# Exploring a nanobody's interface with a bacterial ASCH domain-containing protein

The target is a bacterial ASCH domain-containing protein: MRRMSFALTKEQVKNQSKNVTRRQGWANLKPGDLVQPVEKCMGLKKGEKQKLIGGPIRILSNRPEPVDAIRISKNECVREGFPDWTAREFIALYCATNKIKPGDTCNRIHFEYVNPL

The starting nanobody, numbered sequentially along its chain: QVQLVESGGGLVQAGGSLRLSCAASGFTFPPIVFAWFRRAPGKEREFVAAITVRGNYTYYADSVKGRFTISRDHAKNTVSLQMNSLRPEDTAVYYCAAIVFDLDDDGTLNLSVYWGQGTRVTVSA

A model of the two together, with the target as the first chain:
């Protein structure tokens, strides 16, 4: 089972309020795949274990789209776990963090929780 | 001309505190997000914290959550990072970033990220 880091949205995964994640990479995830959310995938110290965030998630869809496509739907920031942010604010943080432009492609990954709260 | 000037870095012992400040000026288009990033020796730059100009909504990297606080003073056009309970692994050059959007003539969003020169933080054991 592959492990995915949710460093910025750990609490939203823990309380299961997030069900979409946009990523640079992960293009090979398919509907039905299982993924384990973790707090940190890289930068672990010697002997440090990855901390799990709840149970596994199941991939429902994975499609390429421009990052700025998020502005088309009012609820997309909520699904990303940013309920108080506008689409432009999300795009700003996402693009600065990933060193990309709003028109560049991301993988929009929609998922569900295998063991819902 | 856009200028971001960081200050407040220095040497501090583990468990200590520092407050970084970023004075921001010269924008043609107002920023919508301010952020702090850091680069440790031999590592890639990583996200630390962000704050929205609208409503002061914050997000933090997991490694600093509960220890660091980002804040903004709109009257002084400054962004601050209060760093408490510092650890040796927080040793890095810290960069302030201001993120601005505008639309070009065809409605395409243009993103500009302005960076400061950085301020060094060293945390000794």
């Amino acid at each position: 089972m592959r492990r995915m880091s949710f460093a910025l949205t750990k609490e939203q995964v823990k309380n299961q309020s997030k069900n979409v994640t946009r990523r640079q990479g992960w293009a090979n995830l398919k509907p039905g795949d299982l993924v384990q959310p973790v707090e940190k995938c890289m930068g672990l110290k010697k002997g440090e274990k990855q901390k799990l965030i709840g149970g596994p998630i199941r991939i429902l869809s994975n499609r390429p789209e421009p990052v700025d496509a998020i502005r088309i739907s009012k609820n997309e920031c909520v699904r990303e776990g940013f309920p108080d942010w506008t689409a432009r604010e999300f795009i700003a943080l996402y693009c600065a963090t990933n060193k990309i432009k709003p028109g560049d492609t991301c993988n929009r990954i929609h998922f569900e929780y295998v063991n819902p709260l | 001309q856009v200028q971001l000037v960081e200050s407040g870095g220095g040497l501090v012992q583990a468990g200590g505190s520092l407050r970084l400040s970023c004075a921001a000026s010269g924008f043609t288009f107002p920023p919508i997000v301010f952020a702090w990033f850091r680069r440790a020796p031999g590592k890639e730059r990583e996200f630390v914290a962000a704050i929205t100009v609208r409503g002061n909504y914050t997000y933090y990297a997991d490694s600093v959550k509960g220890r660091f606080t980002i804040s903004r003073d709109h009257a002084k056009n400054t962004v601050s990072l209060q760093m408490n309970s510092l650890r040796p692994e927080d040793t890095a050059v810290y960069y302030c970033a201001a993120i601005v959007f505008d639309l070009d003539d065809d409605g395409t969003l243009n993103l500009s990220v302005y960076w400061g020169q950085g301020t060094r933080v060293t945390v000794s054991a």

All structures and binding effects here are model predictions, so experiments could tell a different story.

## CDR2 and the neighbouring loops

Q: In round 1, would the nanobody mutations Tyr57 to Ser and Val100 to Thr disrupt binding?

A: Yes, predicted binding weakens. Tyr57 rests against target Asp84 and Trp85, while the shorter serine reaches only Trp85. Position 100 has no lasting target contact either way, though it could matter indirectly. The starting design remains the incumbent, the best so far.

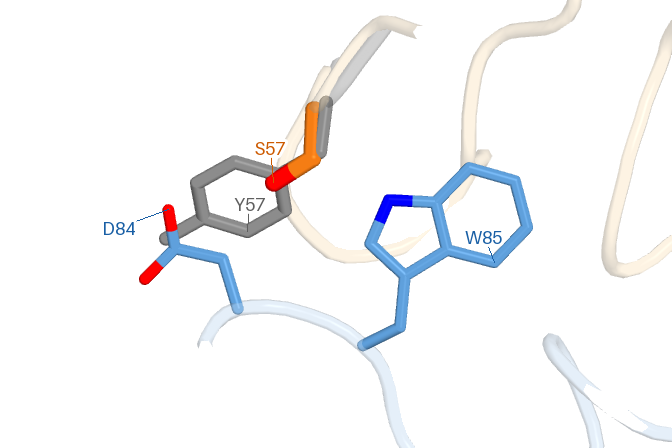
Tyr57 to Ser beside target Asp84 and Trp85, with the old side chain gray, the new one orange and target residues blue. Throughout, dashed lines are the polar contacts of just the one model drawn; the description keeps to bonds found in a majority of the models.

Q: How do Val33 to Asn and Arg54 to Tyr change binding in round 2?

A: They erode predicted binding severely. Val33 touches target Glu89, while Arg54 forms a salt bridge with that glutamate, hydrogen-bonds to the Asp84 backbone and leans on Thr86. The variant cannot be placed reliably, so lost charge pairing is only a plausible explanation.

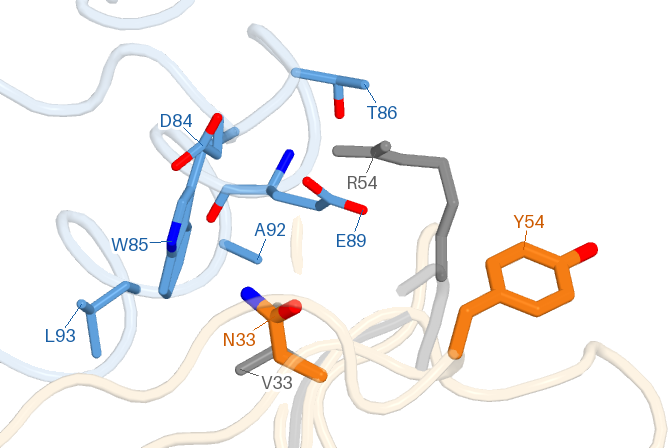
Val33 to Asn and Arg54 to Tyr, overlaid on the earlier pose near target Asp84, Thr86 and Glu89.

Q: What are round 3's Tyr59 to Asp and Leu111 to Asp likely to do to binding?

A: Likely diminish it greatly. Tyr59 lies against target Phe82 and Trp85 and hydrogen-bonds to Gln12 and the Gly81 backbone. Leu111 covers target Ala92, Cys95 and Pro102. No dependable binding arrangement emerges afterward, perhaps because burying charges against these largely nonpolar patches is costly.

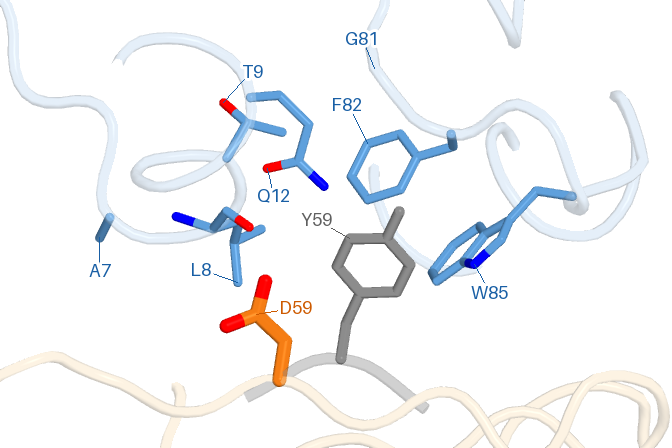
Tyr59 to Asp near target Gln12, Gly81, Phe82 and Trp85.

Q: Should round 4, Tyr57 to Ser with Phe101 to Leu, be considered a gain-of-binding variant?

A: Yes, it gains predicted binding and becomes the incumbent. Leu101 keeps phenylalanine's contacts with target Arg88, Ile91 and Ala92, while Ser57 again touches only target Trp85. Since the same serine appeared in round 1's loss, leucine may fit this helix better, though neither mutation is tested alone.

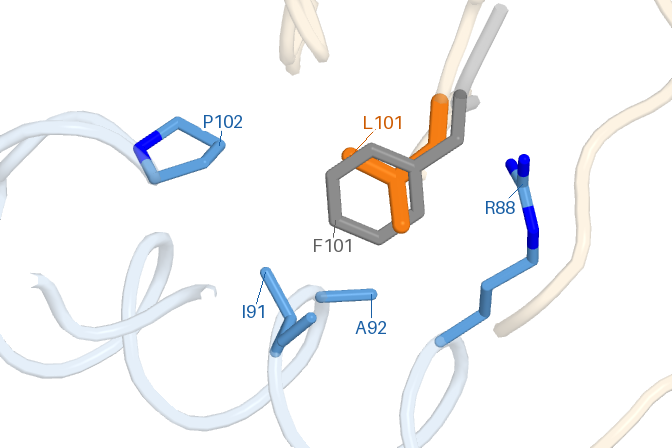
Phe101 to Leu beside target Arg88, Ile91 and Ala92.

## Around the target's Arg88 and Glu89

Q: Would Gly55 to Asn and Leu103 to Asp disrupt binding in round 5?

A: No, they enhance predicted binding, and both are carried forward. Leu103 only grazes target Arg71, whereas Asp103 makes a salt bridge with target Arg88. Asn55 brushes target Asp84, where glycine had no steady contact. An acid plausibly suits these arginines, but new hydrogen bonds elsewhere, including nanobody Ser57 to target Trp85, may contribute.

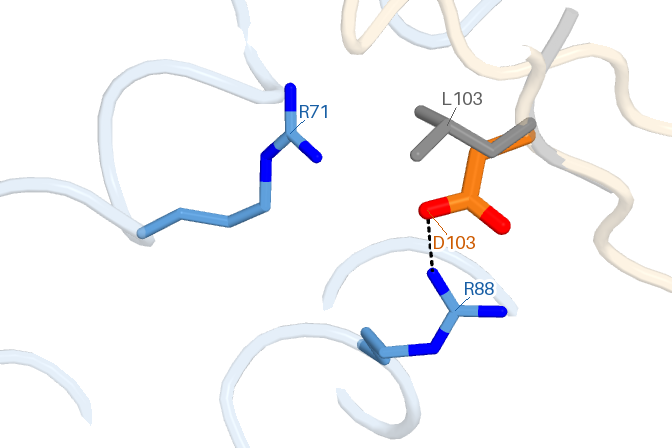
Leu103 to Asp near target Arg71 and Arg88.

Q: How do Arg54 to Asn and Asp103 to Tyr change binding in round 6?

A: They erode it in the model. Asn54 hardly reaches target Glu89, and Tyr103 trades the salt bridge with target Arg88 for a hydrogen bond to Arg71. Neutral side chains may not compensate for the lost charge pairing.

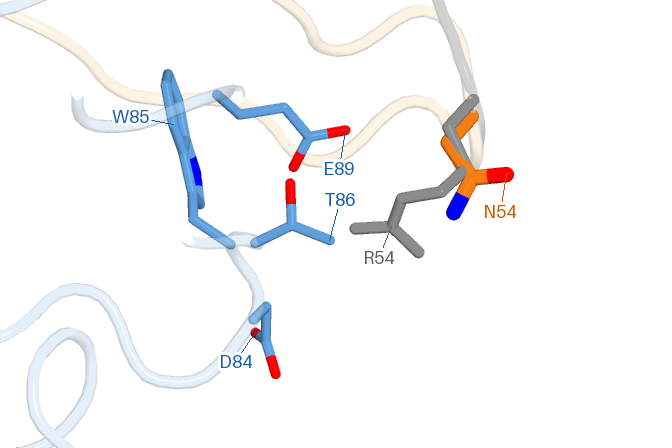
Arg54 to Asn near target Asp84, Thr86 and Glu89.

Q: What are Leu101 to Gln and Leu109 to Met likely to do in round 7?

A: Likely diminish binding. Gln101 stays against target Arg88 and adds a hydrogen bond to it. Met109 keeps target Ile91 and Pro102 but exchanges Arg71 for Arg88. These contacts do not readily explain the decline.

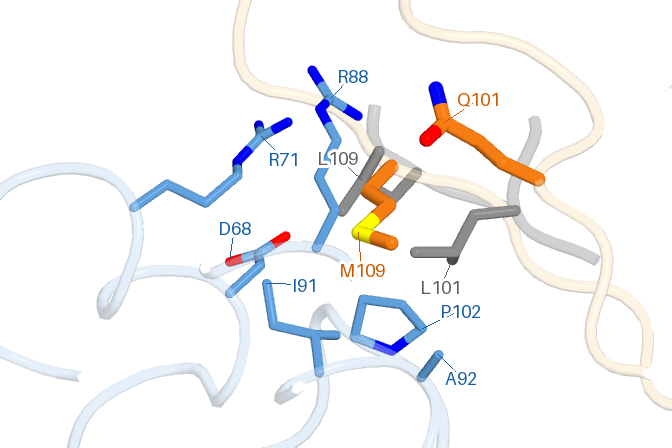
Leu101 to Gln and Leu109 to Met among target Arg71, Arg88, Ile91 and Pro102.

## The CDR3 and CDR2 contact patches

Q: Should round 8, Ile99 to Tyr with Leu111 to Met, count as a gain in binding?

A: No, a large loss is predicted. Position 99 still meets target Ala92 and Ala96, and position 111 still meets target Ala92, Cys95 and Pro102. However, nanobody Ala50, Tyr59 and Asp62 lose contacts, suggesting that the new side chains shift how the nanobody sits.

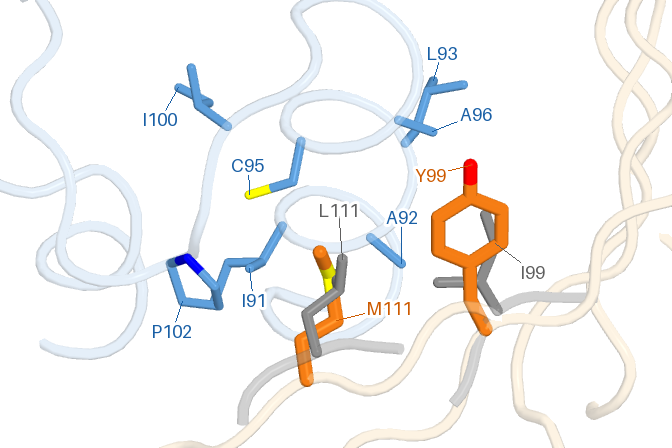
Ile99 to Tyr and Leu111 to Met beside target Ala92, Cys95, Ala96 and Pro102.

Q: Would Arg54 to Ser and Ser57 to Trp disrupt binding in round 9?

A: Yes, modelled binding is badly disrupted. Ser54 hydrogen-bonds to target Glu89 but lacks arginine's charge and reach. Trp57 rests on target Asp84, giving up serine's hydrogen bond to Trp85. Either loss could matter.

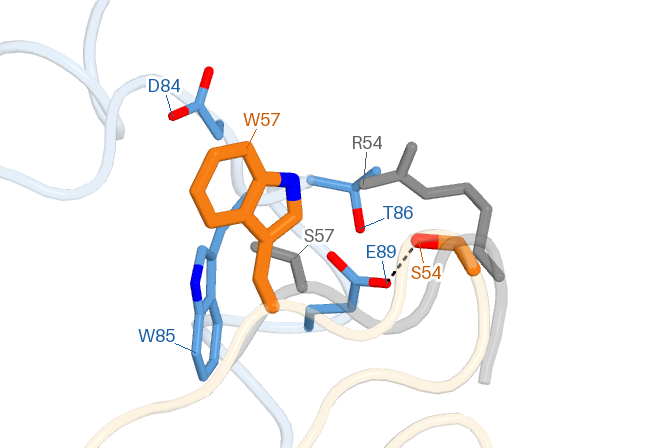
Arg54 to Ser and Ser57 to Trp near target Asp84, Trp85 and Glu89.

Q: What are Thr58 to Ala and Asn110 to Lys likely to do in round 10?

A: Likely enhance binding, making this the new incumbent. Thr58 only skims target Trp85, and Ala58, Asn110 and Lys110 have no steady target contact. Nearby, nanobody Tyr59 switches a hydrogen bond from the backbone of target Leu8 to that of Gly81, and nanobody Leu101 regains target Ile91. The benefit may therefore be indirect.

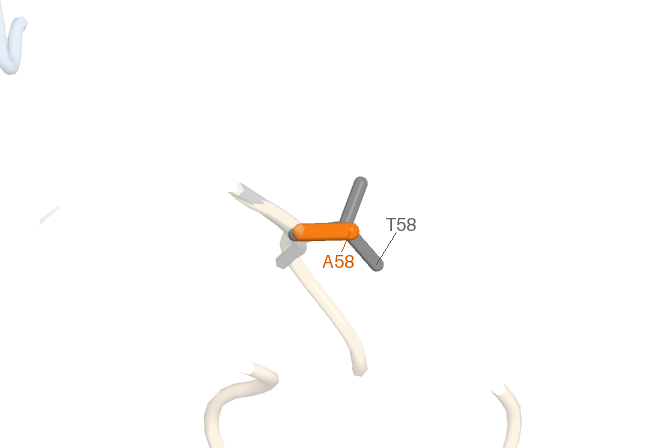
Thr58 to Ala, with no target residue close enough to draw.

Q: Is round 11, Asp103 to Asn with Leu111 to Val, a gain-of-binding variant?

A: No, predicted binding is about the same, so the incumbent stays. Asn103 reduces the salt bridge with target Arg88 to a glancing touch. Val111 keeps target Cys95 and Pro102 but loses Ala92. Apparently neither that bridge nor leucine's full length is essential, although opposing effects could cancel.

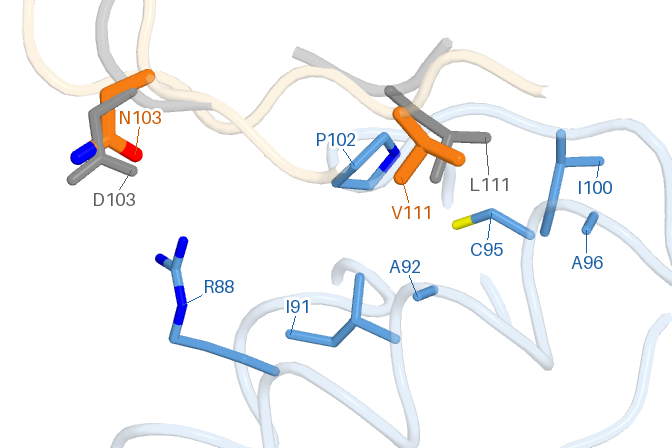
Asp103 to Asn and Leu111 to Val near target Arg88, Ala92, Cys95 and Pro102.

## CDR1 and CDR2 around the target's Trp85

Q: Would Ile32 to Arg and Tyr59 to Trp disrupt binding in round 12?

A: No, modelled binding looks undisturbed, and the incumbent is kept. Ile32 touches target Arg88, Glu89 and Ala92, while arginine retains only Arg88, bringing like charges together. Trp59 preserves contact with target Phe82 and Trp85 and hydrogen-bonds to the Leu8 backbone instead of Gln12 and Gly81. An aromatic ring may matter more here than particular hydrogen bonds.

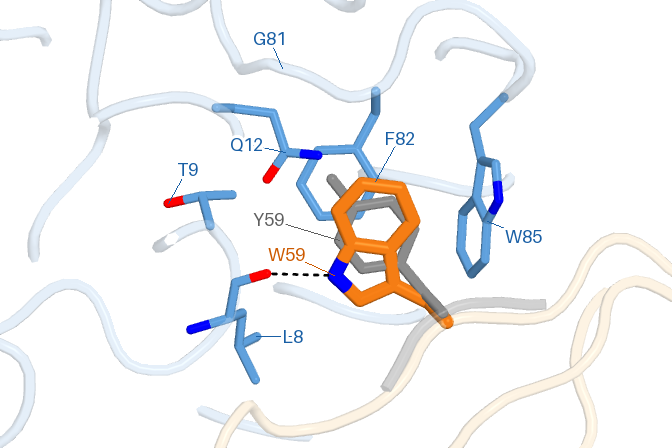
Tyr59 to Trp among target Leu8, Gln12, Phe82 and Trp85.

Q: How do Val33 to Asp and Thr52 to Asn change binding in round 13?

A: They sharply erode predicted binding. Both original residues nestle against target Trp85 and Glu89. Afterward, Asp33 merely grazes target Ala92 and Leu93, and Asn52 scarcely meets target Glu89. Lost packing and an acid placed near a glutamate are both plausible causes.

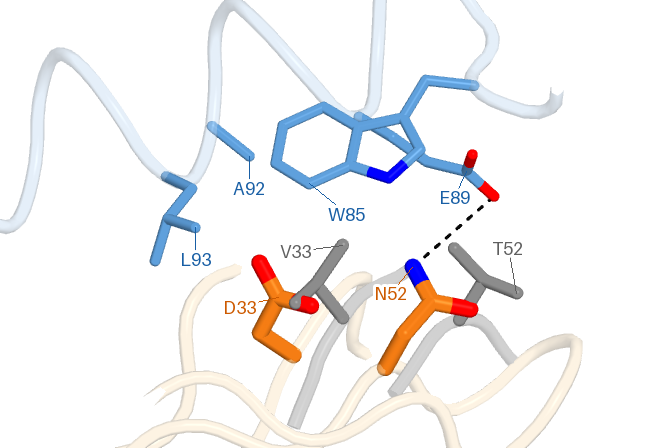
Val33 to Asp and Thr52 to Asn near target Trp85, Glu89, Ala92 and Leu93.

## Along the target helix toward Pro102

Q: What are Ile99 to Trp and Leu101 to Gln likely to do in round 14?

A: Likely diminish binding by a lot. Trp99 keeps target Ala92 and Ala96, adding a hydrogen bond to the Ala92 backbone. Gln101 holds target Arg88 but loses Ile91. As in round 8, nanobody Ala50 and Asp62 lose contacts, hinting that a large ring at 99 pries the surfaces apart.

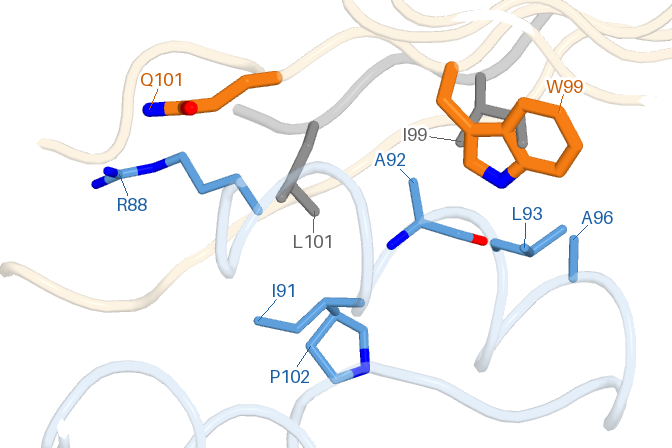
Ile99 to Trp and Leu101 to Gln beside target Arg88, Ile91, Ala92 and Ala96.

Q: Should round 15, Arg54 to Tyr with Val113 to Leu, be considered a gain in binding?

A: No, predicted binding falls steeply. Leu113 touches target Ala96 just as valine does, but Tyr54 replaces arginine's whole network with a faint contact to target Glu89. That points toward position 54 without isolating it.

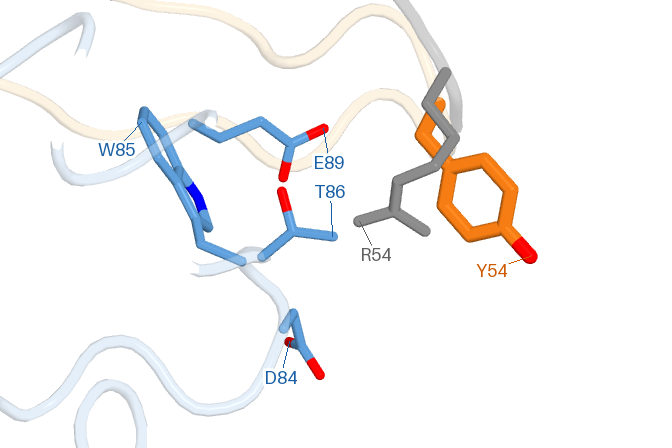
Arg54 to Tyr near target Asp84, Thr86 and Glu89.

Q: Would Gly107 to Gln and Leu111 to Arg disrupt binding in round 16?

A: Yes, weaker binding is expected. Gln107 loses glycine's light touch on target Arg71. Arg111 hydrogen-bonds to the backbones of target Cys95 and Ile100 but loses Ala92, and nanobody Val113 leaves target Ala96. The new bonds may not repay the cost of putting a charge on this nonpolar patch.

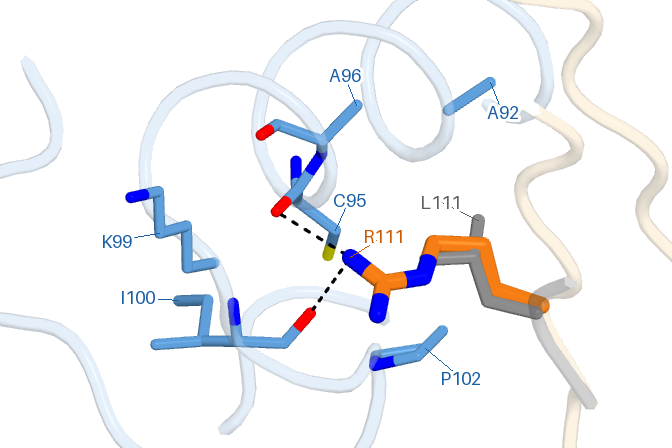
Leu111 to Arg among target Ala92, Cys95, Ile100 and Pro102.

## The whole interface

The best design is the incumbent from round 10: QVQLVESGGGLVQAGGSLRLSCAASGFTFPPIVFAWFRRAPGKEREFVAAITVRNNSAYYADSVKGRFTISRDHAKNTVSLQMNSLRPEDTAVYYCAAIVLDDDDDGTLKLSVYWGQGTRVTVSA

It carries Gly55 to Asn, Tyr57 to Ser, Thr58 to Ala, Phe101 to Leu, Leu103 to Asp and Asn110 to Lys. Its predicted binding is far better than the starting design's, and its interface is modelled with confidence.

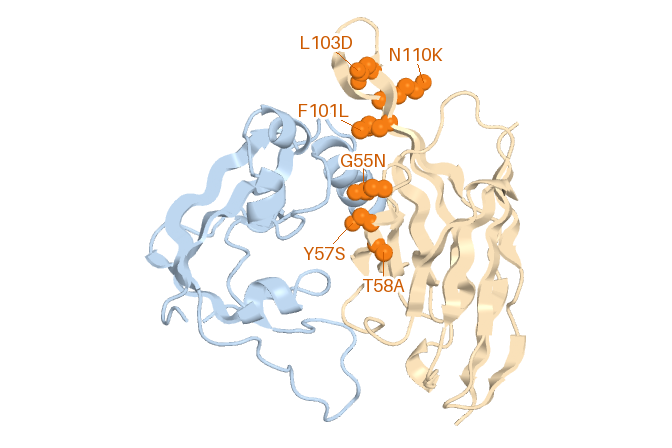
The final complex, with the target pale blue, the nanobody pale orange and side chains that differ from the start as orange spheres.

Around the target's Trp85 and Glu89, the predictions favor arginine at nanobody position 54, an aromatic ring at 59, and compact, uncharged residues such as Val33 and Thr52. Every variant replacing Arg54 fares worse, though each carries a second mutation.

Along the target helix and Pro102, they favor aliphatic nanobody side chains: Ile99, Leu101, Leu109, Val113 and leucine or valine at 111. Framework Phe37 and Phe47 extend this surface but are untested. Nanobody Asp103 complements target Arg88, although that pairing appears dispensable.

The paired mutations suggest avoiding bulky rings at nanobody position 99, glutamine at 101, charges at 111, aspartate at 59 and polar residues at 33. In these predictions, an added hydrogen bond is no guarantee of improvement, especially when packing elsewhere is lost.